# Fitting a nanobody to the helices and loop of a UPF0346 protein

The surface this nanobody covers has two neighboring parts. One is an acidic loop, flanked by an arginine and a tyrosine on one side and a proline and a methionine on the other. The second is a helical face that mixes polar and hydrophobic side chains. Both belong to the target, the UPF0346 protein HMPREF9708_01394 from Aerococcaceae.

Target sequence: MGASFYEFILRYKDEEANDPMSRLANQISQDRTFPKQSQDFDQLSTYMEQNSDYSRMLTLFDDAWQTFQEIS

Starting nanobody: QVQLVESGGGLVQAGGSLRLSCAASGFIDPSSLMAWFRRAPGKEREFVAAIILITGATFYTDSVKGRFTISRDHAKNTVSLQMNSLRPEDTAVYYCATLDPAYGGKYWGQGTRVTVSA

Backbone model:
Amino acid sequence: MGASFYEFILRYKDEEANDPMSRLANQISQDRTFPKQSQDFDQLSTYMEQNSDYSRMLTLFDDAWQTFQEIS
Amino acid sequence: QVQLVESGGGLVQAGGSLRLSCAASGFIDPSSLMAWFRRAPGKEREFVAAIILITGATFYTDSVKGRFTISRDHAKNTVSLQMNSLRPEDTAVYYCATLDPAYGGKYWGQGTRVTVSA
């Protein structure tokens, strides 16, 4: 089993940085309902579309997902 | 271990342009984000622009969109920030940083000062 997107994105966590990737990682790390085991882009994208905590982060998620796939 | 060296700062009149460069020595993981931050006198450091090295995806804070362009040169391990239409509120020390998830570390340069006079 390869690393999940959740495991990948948490590597960018930095509560003192305010760049977009750190902000996304910080938000996901604080989200107790995030689908941590998901390997499915559509599932995660839909989850974020329906969750206001991710307002204005959908394009950023797309970029993070592409990065995850390129190194997976 | 990565070392970052910024250059290109200086004094410029409003409406002018400057190009900042950040040269990295050592290995940088392709998933890394290379970014510019700035700190104005009496303010906290703020994000300016970033690029993901492997994909080329770029990000900008709203106040610089359309005026600043971040770019990379894979062959020289260098990231640049082209700053056009400069305003006095852009006055700050500009820091280059790598946010390298493979090594779990953040590496910061020493900063380069940009002063925009009215």

All structures and binding effects described here come from computational prediction, not laboratory measurement. Residues are numbered sequentially along each chain, without an antibody numbering scheme. Each candidate is made from, and compared with, the baseline, meaning the best design so far. CDR1, CDR2 and CDR3 are the nanobody's three binding loops.

## The CDR contacts across the site

The first candidate changes threonine 55 to arginine in CDR2 and proline 101 to glutamate in CDR3. The threonine lies against the target's Gln66 and Thr67, and the proline against its Arg11 and Tyr12. Is this a gain, a loss or neutral for binding?

It is a predicted loss. The nanobody cannot be placed reliably on the target, so its new contacts are unknown. Long, charged side chains may fit poorly where compact ones sat, but either substitution could be responsible.

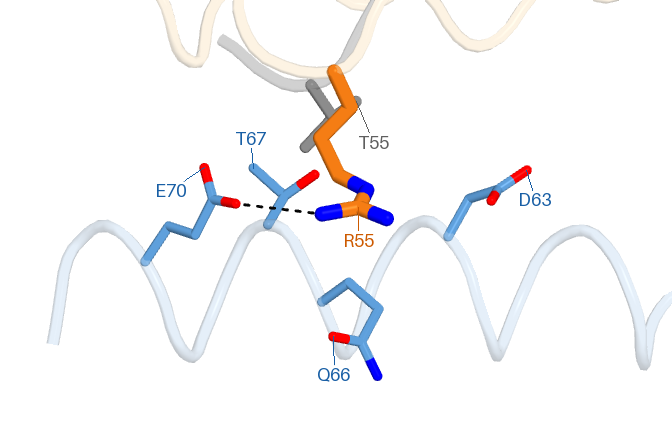
Threonine 55 to arginine near target Asp63, Gln66, Thr67 and Glu70, with the old side chain gray, the new one orange and target residues blue. Here and below, any dashes link polar atoms that lie close in one sampled model; only those that persist from model to model count as bonds in the text.

Next come serine 31 to aspartate, leucine 33 to serine and isoleucine 52 to tyrosine. The backbone of Ser31 hydrogen-bonds to target Tyr12, and the residue also touches target Ile71. Leu33 meets target Asp19 and shares target Met21 with Ile52. Is this candidate a stronger or weaker binder than the baseline?

Far weaker, by prediction, with no dependable binding geometry. Both partners of the target's methionine change at once, which plausibly spoils a hydrophobic patch, though the new charge at position 31 may also contribute.

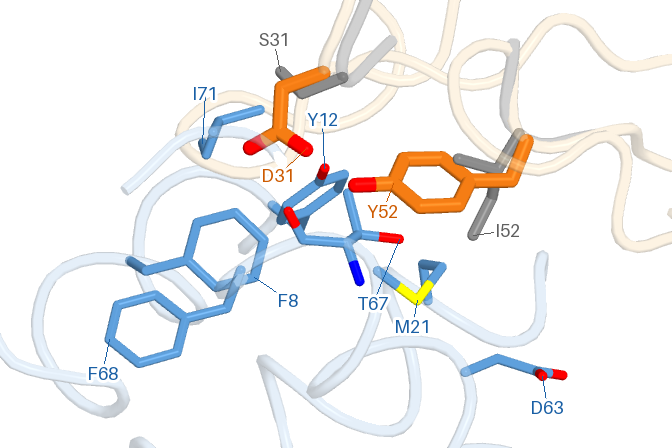
Serine 31 to aspartate and isoleucine 52 to tyrosine, overlaid on the baseline's pose near target Tyr12, Met21, Thr67 and Ile71.

In CDR2, Ile54 rests on target Glu70, beside Thr55 on target Gln66 and Thr67. Does changing isoleucine 54 to leucine and threonine 55 to serine gain or lose affinity?

The candidate is predicted to lose affinity, and its position on the target is uncertain. Both substitutions look conservative, yet each removes a branch next to the backbone. That stiff, compact shape may matter against the helix.

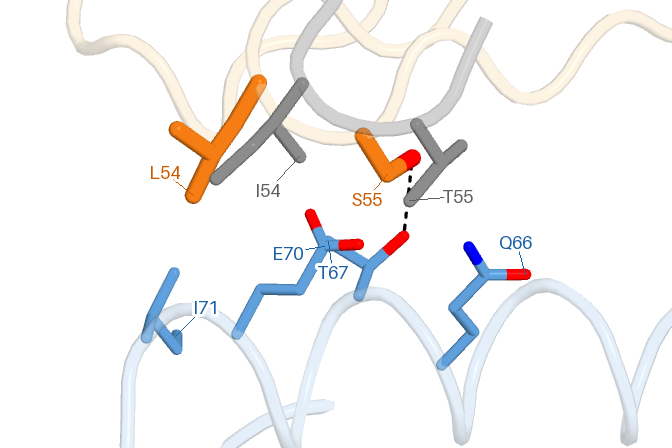
Isoleucine 54 to leucine and threonine 55 to serine, with target Gln66, Thr67, Glu70 and Ile71.

Now take phenylalanine 59 to leucine with proline 101 to leucine. The phenylalanine spans target Pro20, Leu60 and Asp63, while the proline contacts target Arg11 and Tyr12. Is the pair likely to harm binding?

No, it is predicted to be neutral, and the baseline stays. Leu59 keeps only target Leu60, Leu101 finds no lasting partner, and the nanobody's Phe47 leaves target Asn18. The contacts do not explain why this thinner interface fares about as well.

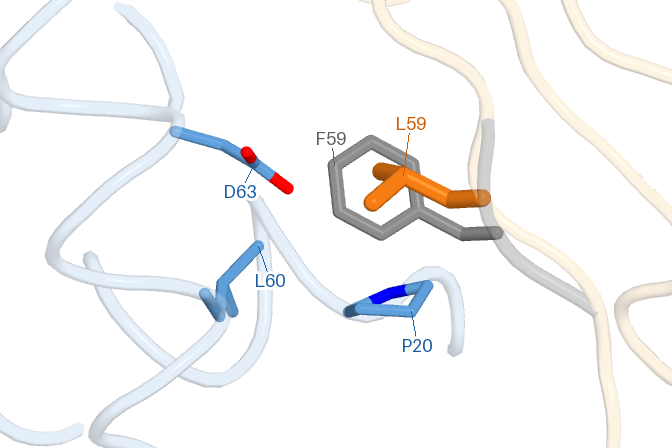
Phenylalanine 59 to leucine, with target Pro20, Leu60 and Asp63.

Suppose the baseline acquires leucine 33 to serine, phenylalanine 59 to methionine and leucine 99 to phenylalanine. Leu33 covers target Asp19 and Met21, Phe59 covers target Pro20, Leu60 and Asp63, and Leu99 only grazes target Tyr12, Asp19 and Ser22. Which way would binding move?

Downward, according to the prediction, which settles on no trustworthy complex. Serine at position 33 again accompanies a loss, hinting that the leucine's hydrophobic bulk is useful, although neither candidate isolates it.

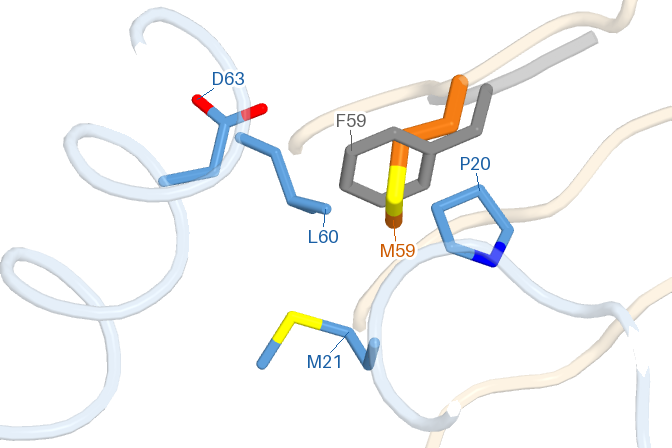
Phenylalanine 59 to methionine, with target Pro20, Met21, Leu60 and Asp63.

## The nanobody loops near target Arg11 and Tyr12

The nanobody's Ala102, in CDR3, has no consistent contact with the target. Does alanine 102 to leucine count as a gain, a loss or neutral?

It is neutral for predicted binding and is not kept. The leucine finds no regular partner either, so its extra hydrophobic surface probably has nothing to cover.

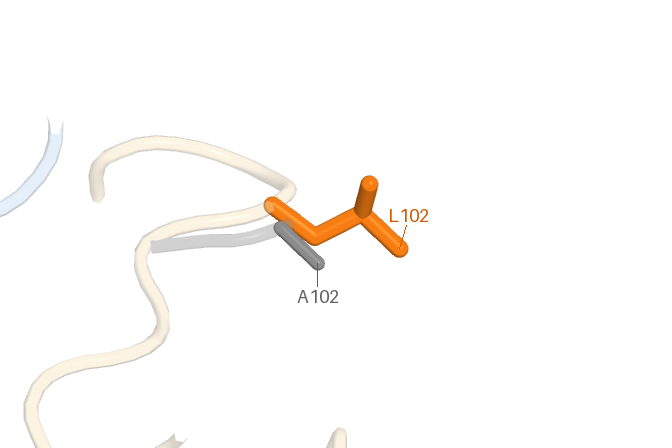
Alanine 102 to leucine, with no target residue near enough to be drawn.

Nearby in CDR3, Asp100 also lacks a stable contact. Does changing aspartate 100 to glycine make a stronger or weaker binder?

The prediction is stronger, and this candidate becomes the baseline. Gly100 merely brushes target Tyr12. Elsewhere on the nanobody, Leu33 trades target Asp19 for Tyr12, and Phe47 releases target Asn18. Glycine may let the loop settle more comfortably, and removing a negative charge may help against an acidic surface.

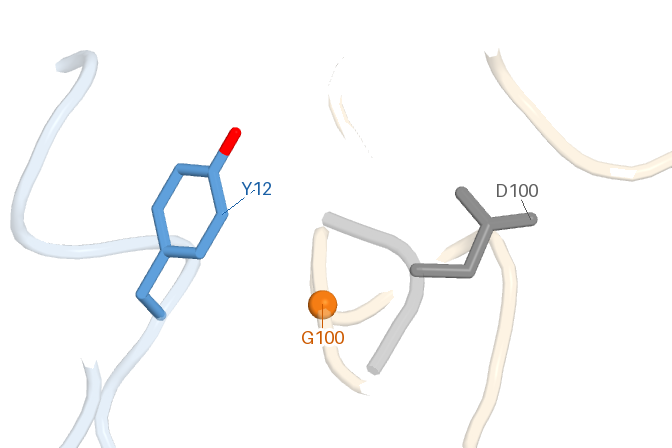
Aspartate 100 to glycine, with target Tyr12.

In this baseline, Ser31 hydrogen-bonds to target Tyr12 through both backbone and side chain, and touches target Ile71. Ala102 now forms a backbone-to-backbone hydrogen bond with target Arg11. Is affinity gained or lost by changing serine 31 to glycine and alanine 102 to glycine?

Predicted affinity is gained, and both glycines join Gly100 in the baseline. The two backbone bonds survive, while the serine's other contacts disappear, as does one between the nanobody's Ile52 and target Thr67. Glycine's flexibility might allow those bonds with less strain, but neither substitution can be credited alone.

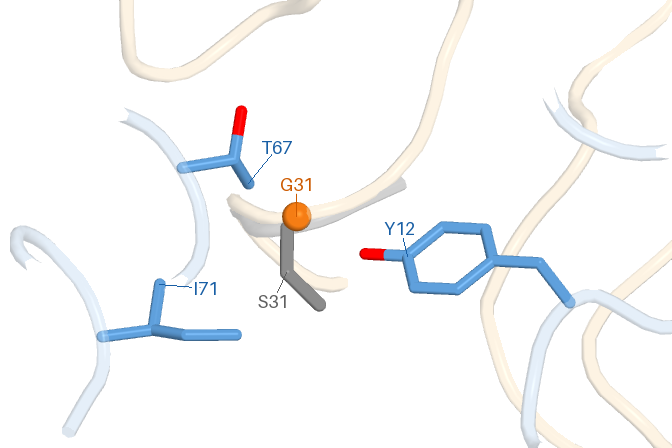
Serine 31 to glycine, with target Tyr12, Thr67 and Ile71.

## Side chains facing target Tyr12, Asp19 and Ile71

The nanobody's Leu99 now sits against target Asp19, and Pro101 still lies on target Arg11 and Tyr12. Are leucine 99 to phenylalanine and proline 101 to tryptophan together likely to be harmful?

Yes, the modelled harm is large. Phe99 keeps the Asp19 contact, and Trp101 spreads over target Phe8, Arg11, Tyr12 and Ile71, hydrogen-bonding to the Phe8 backbone. However, the bond from Gly102 to target Arg11 is gone. The two rings may displace CDR3 at a cost that the added contacts cannot repay.

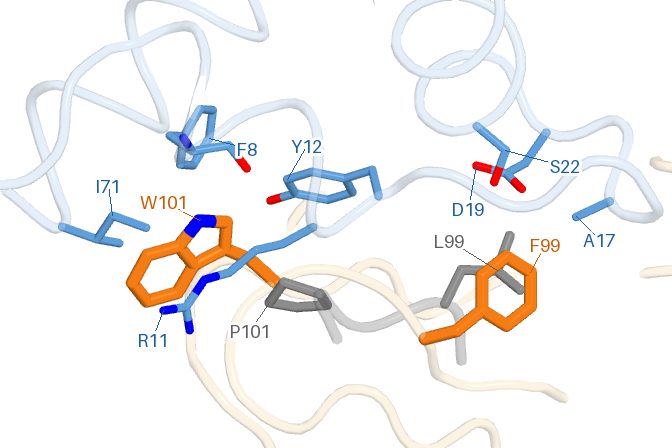
Leucine 99 to phenylalanine and proline 101 to tryptophan, with target residues including Phe8, Arg11, Tyr12, Asp19 and Ile71.

In CDR1, Asp29 just reaches target Arg11, and Gly31 offers its backbone to target Tyr12. If the baseline takes on aspartate 29 to leucine and glycine 31 to arginine, where does binding go?

It is predicted to fall steeply, and no credible bound arrangement emerges. Arginine may be too large for a position that accommodates serine and glycine, though replacing the aspartate could also reshape the loop.

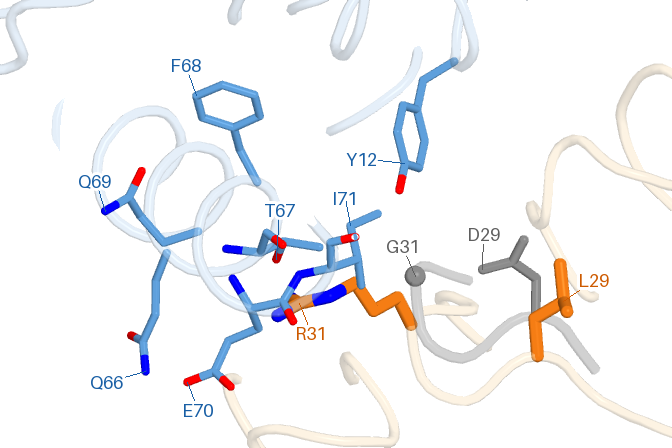
Aspartate 29 to leucine and glycine 31 to arginine, overlaid on the baseline's pose near target Tyr12 and Gln66 through Ile71.

Consider leucine 99 to phenylalanine by itself, replacing the side chain that rests on target Asp19. Is that a gain, a loss or neutral?

It is a computed loss. The ring touches target Tyr12 as well as Asp19, and the nanobody's Phe47 regains target Asn18. Pro101 reaches target Phe8 and makes a backbone hydrogen bond to target Arg11, while Gly102 loses its own. Phenylalanine alone thus seems enough to shift CDR3. The larger drop with Trp101 suggests that tryptophan adds to the damage in that pairing.

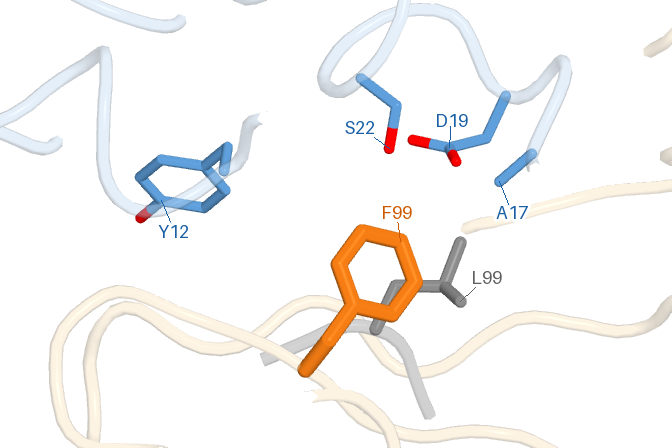
Leucine 99 to phenylalanine, with target Tyr12, Ala17, Asp19 and Ser22.

Over on the helical face, the nanobody's Ile54 contacts target Glu70 and Ile71. Does isoleucine 54 to tryptophan gain or lose affinity?

It is expected to lose affinity. Trp54 keeps both partners and adds target Thr67, while Thr55 now touches and hydrogen-bonds to target Asp63. In exchange, Ile52 leaves target Met21 and Phe59 leaves target Asp63. The bulky ring appears to reposition CDR2, sacrificing hydrophobic contact with the methionine.

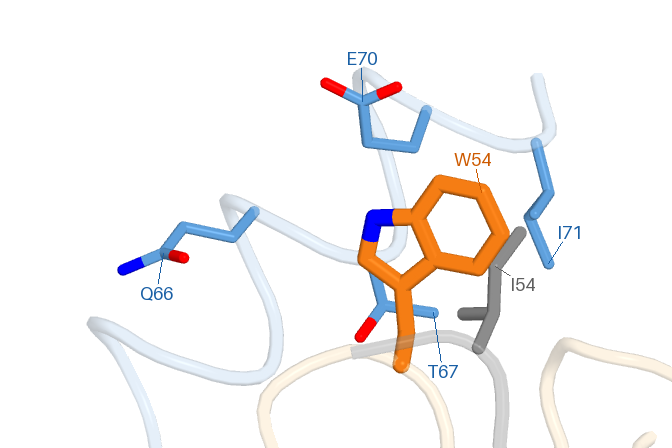
Isoleucine 54 to tryptophan, with target Thr67, Glu70 and Ile71.

Back in CDR3, proline 101 to phenylalanine replaces the small ring lying on target Arg11 and Tyr12. Does affinity rise or fall?

Neither: modelled affinity is conserved, and proline stays. Phe101 contacts target Phe8, Arg11, Tyr12 and Ile71 and bonds backbone to backbone with Arg11, but the nanobody's Lys106 comes away from target Asp14. These changes may roughly cancel.

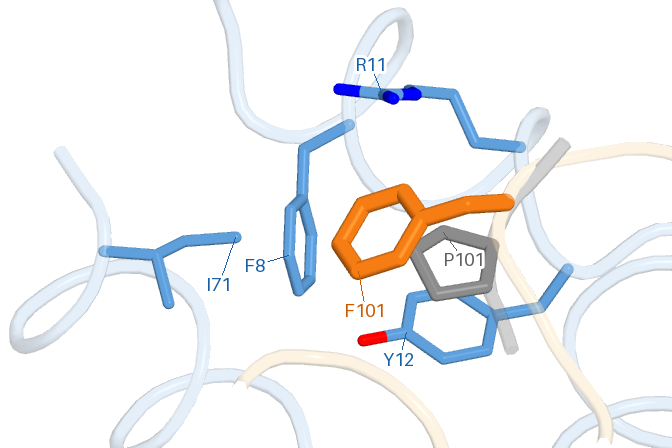
Proline 101 to phenylalanine, with target Phe8, Arg11, Tyr12 and Ile71.

## Along the target's acidic loop

Another candidate pairs leucine 99 to tyrosine, facing target Asp19, with proline 101 to valine, facing target Arg11 and Tyr12. Is this likely to hurt binding?

Yes, and severely in the prediction. Tyr99 touches and hydrogen-bonds to target Asp19, and Phe47 picks up target Asn18. But Val101 holds no persistent contact, and Gly102 loses its bond to target Arg11. This fits the idea that an aromatic ring at 99 displaces the loop, although the valine may share the blame.

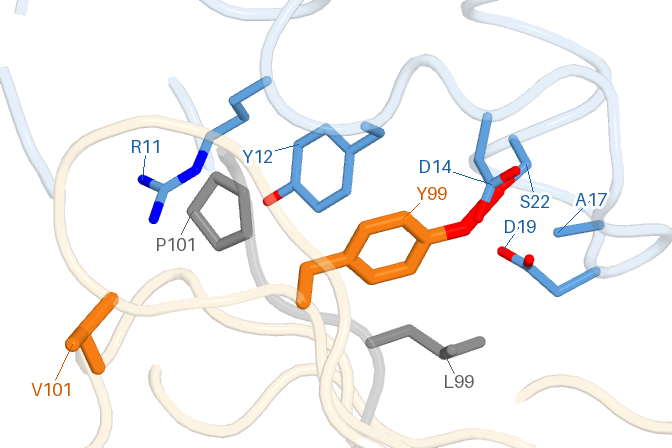
Leucine 99 to tyrosine and proline 101 to valine, with target residues including Arg11, Tyr12 and Asp19.

Imagine leucine 33 to glycine, alanine 57 to glycine and leucine 99 to phenylalanine together. Leu33 lies on target Tyr12 and Met21, Ala57 on target Asp63, and Leu99 on target Asp19. In which direction would binding move?

Sharply downward, the calculation suggests, leaving the complex too uncertain to read contacts from. Phe99 is already unfavorable alone, and stripping two contacting side chains probably deepens the loss.

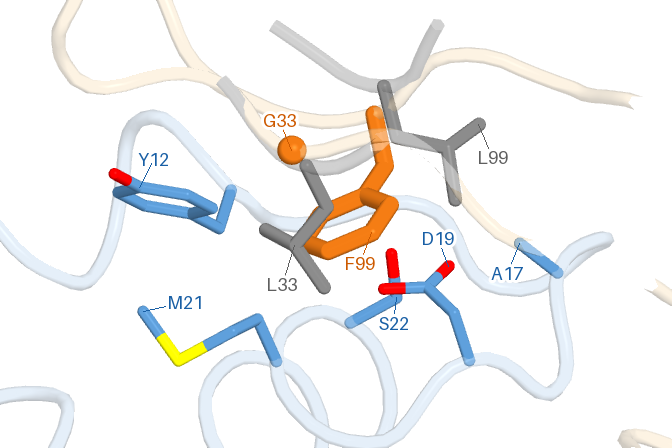
Leucine 33 to glycine and leucine 99 to phenylalanine, with target Tyr12, Ala17, Asp19, Met21 and Ser22.

Further along CDR3, take tyrosine 103 to proline, glycine 104 to alanine and lysine 106 to arginine. Only the lysine has a regular partner, target Asp14. Is this candidate stronger or weaker than the baseline?

It is predicted to be stronger, and all three substitutions are kept. Arg106 lies against target Asp14, forms a salt bridge with it, and hydrogen-bonds to target Ser22 and the Tyr12 backbone. The nanobody's framework Arg45 also bonds to the backbone of target Glu16. Arginine's broad guanidinium group can serve several acceptors at once, which plausibly helps. Pro103 and Ala104 make no sustained contact but may stiffen the loop, so the credit cannot be divided.

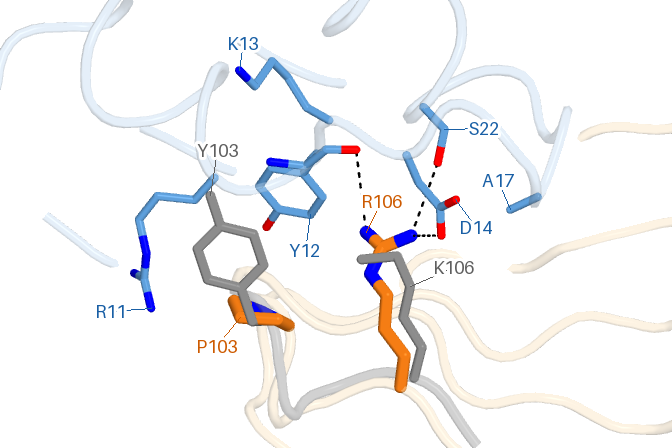
Lysine 106 to arginine and tyrosine 103 to proline, with target residues including Tyr12, Asp14 and Ser22.

## The interface as a whole

That candidate is the best overall, and is predicted to bind far better than the start. It carries glycines at 31, 100 and 102, together with Pro103, Ala104 and Arg106.

Final nanobody: QVQLVESGGGLVQAGGSLRLSCAASGFIDPGSLMAWFRRAPGKEREFVAAIILITGATFYTDSVKGRFTISRDHAKNTVSLQMNSLRPEDTAVYYCATLGPGPAGRYWGQGTRVTVSA

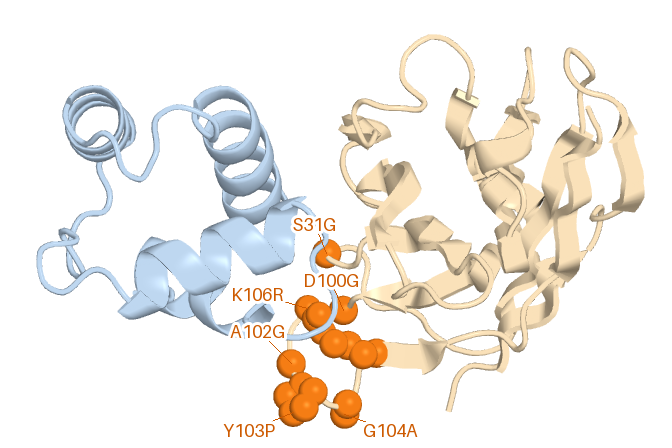
The final complex, with the target pale blue, the nanobody pale orange and side chains that differ from the start as orange spheres.

The predictions favor a binder that meets target Arg11 and Tyr12 with backbone hydrogen bonds from Gly102 and Gly31, supported by glycine at 100 and a proline, or equally a phenylalanine, at 101. Along the acidic loop, they favor the combination of Pro103, Ala104 and a positive Arg106 reaching target Asp14 and Ser22. The framework's Phe37, Arg45 and Phe47 contact the same stretch.

Aliphatic side chains are favored at 33 and 52 over target Met21, and at 99 beside target Asp19. On the helical face, the preferred design keeps branched Ile54 and Thr55, small Ala57 and hydrophobic Phe59, where leucine also seems tolerated.

The predictions argue against aromatic rings at 99 and tryptophan at 54. Less certainly, since these come only in combinations, they discourage shrinking Leu33 or placing a charge at 31, 55 or 101. Against this target, they favor preserving the backbone bonds and the cover over Met21 above adding bulk to reach more of the surface.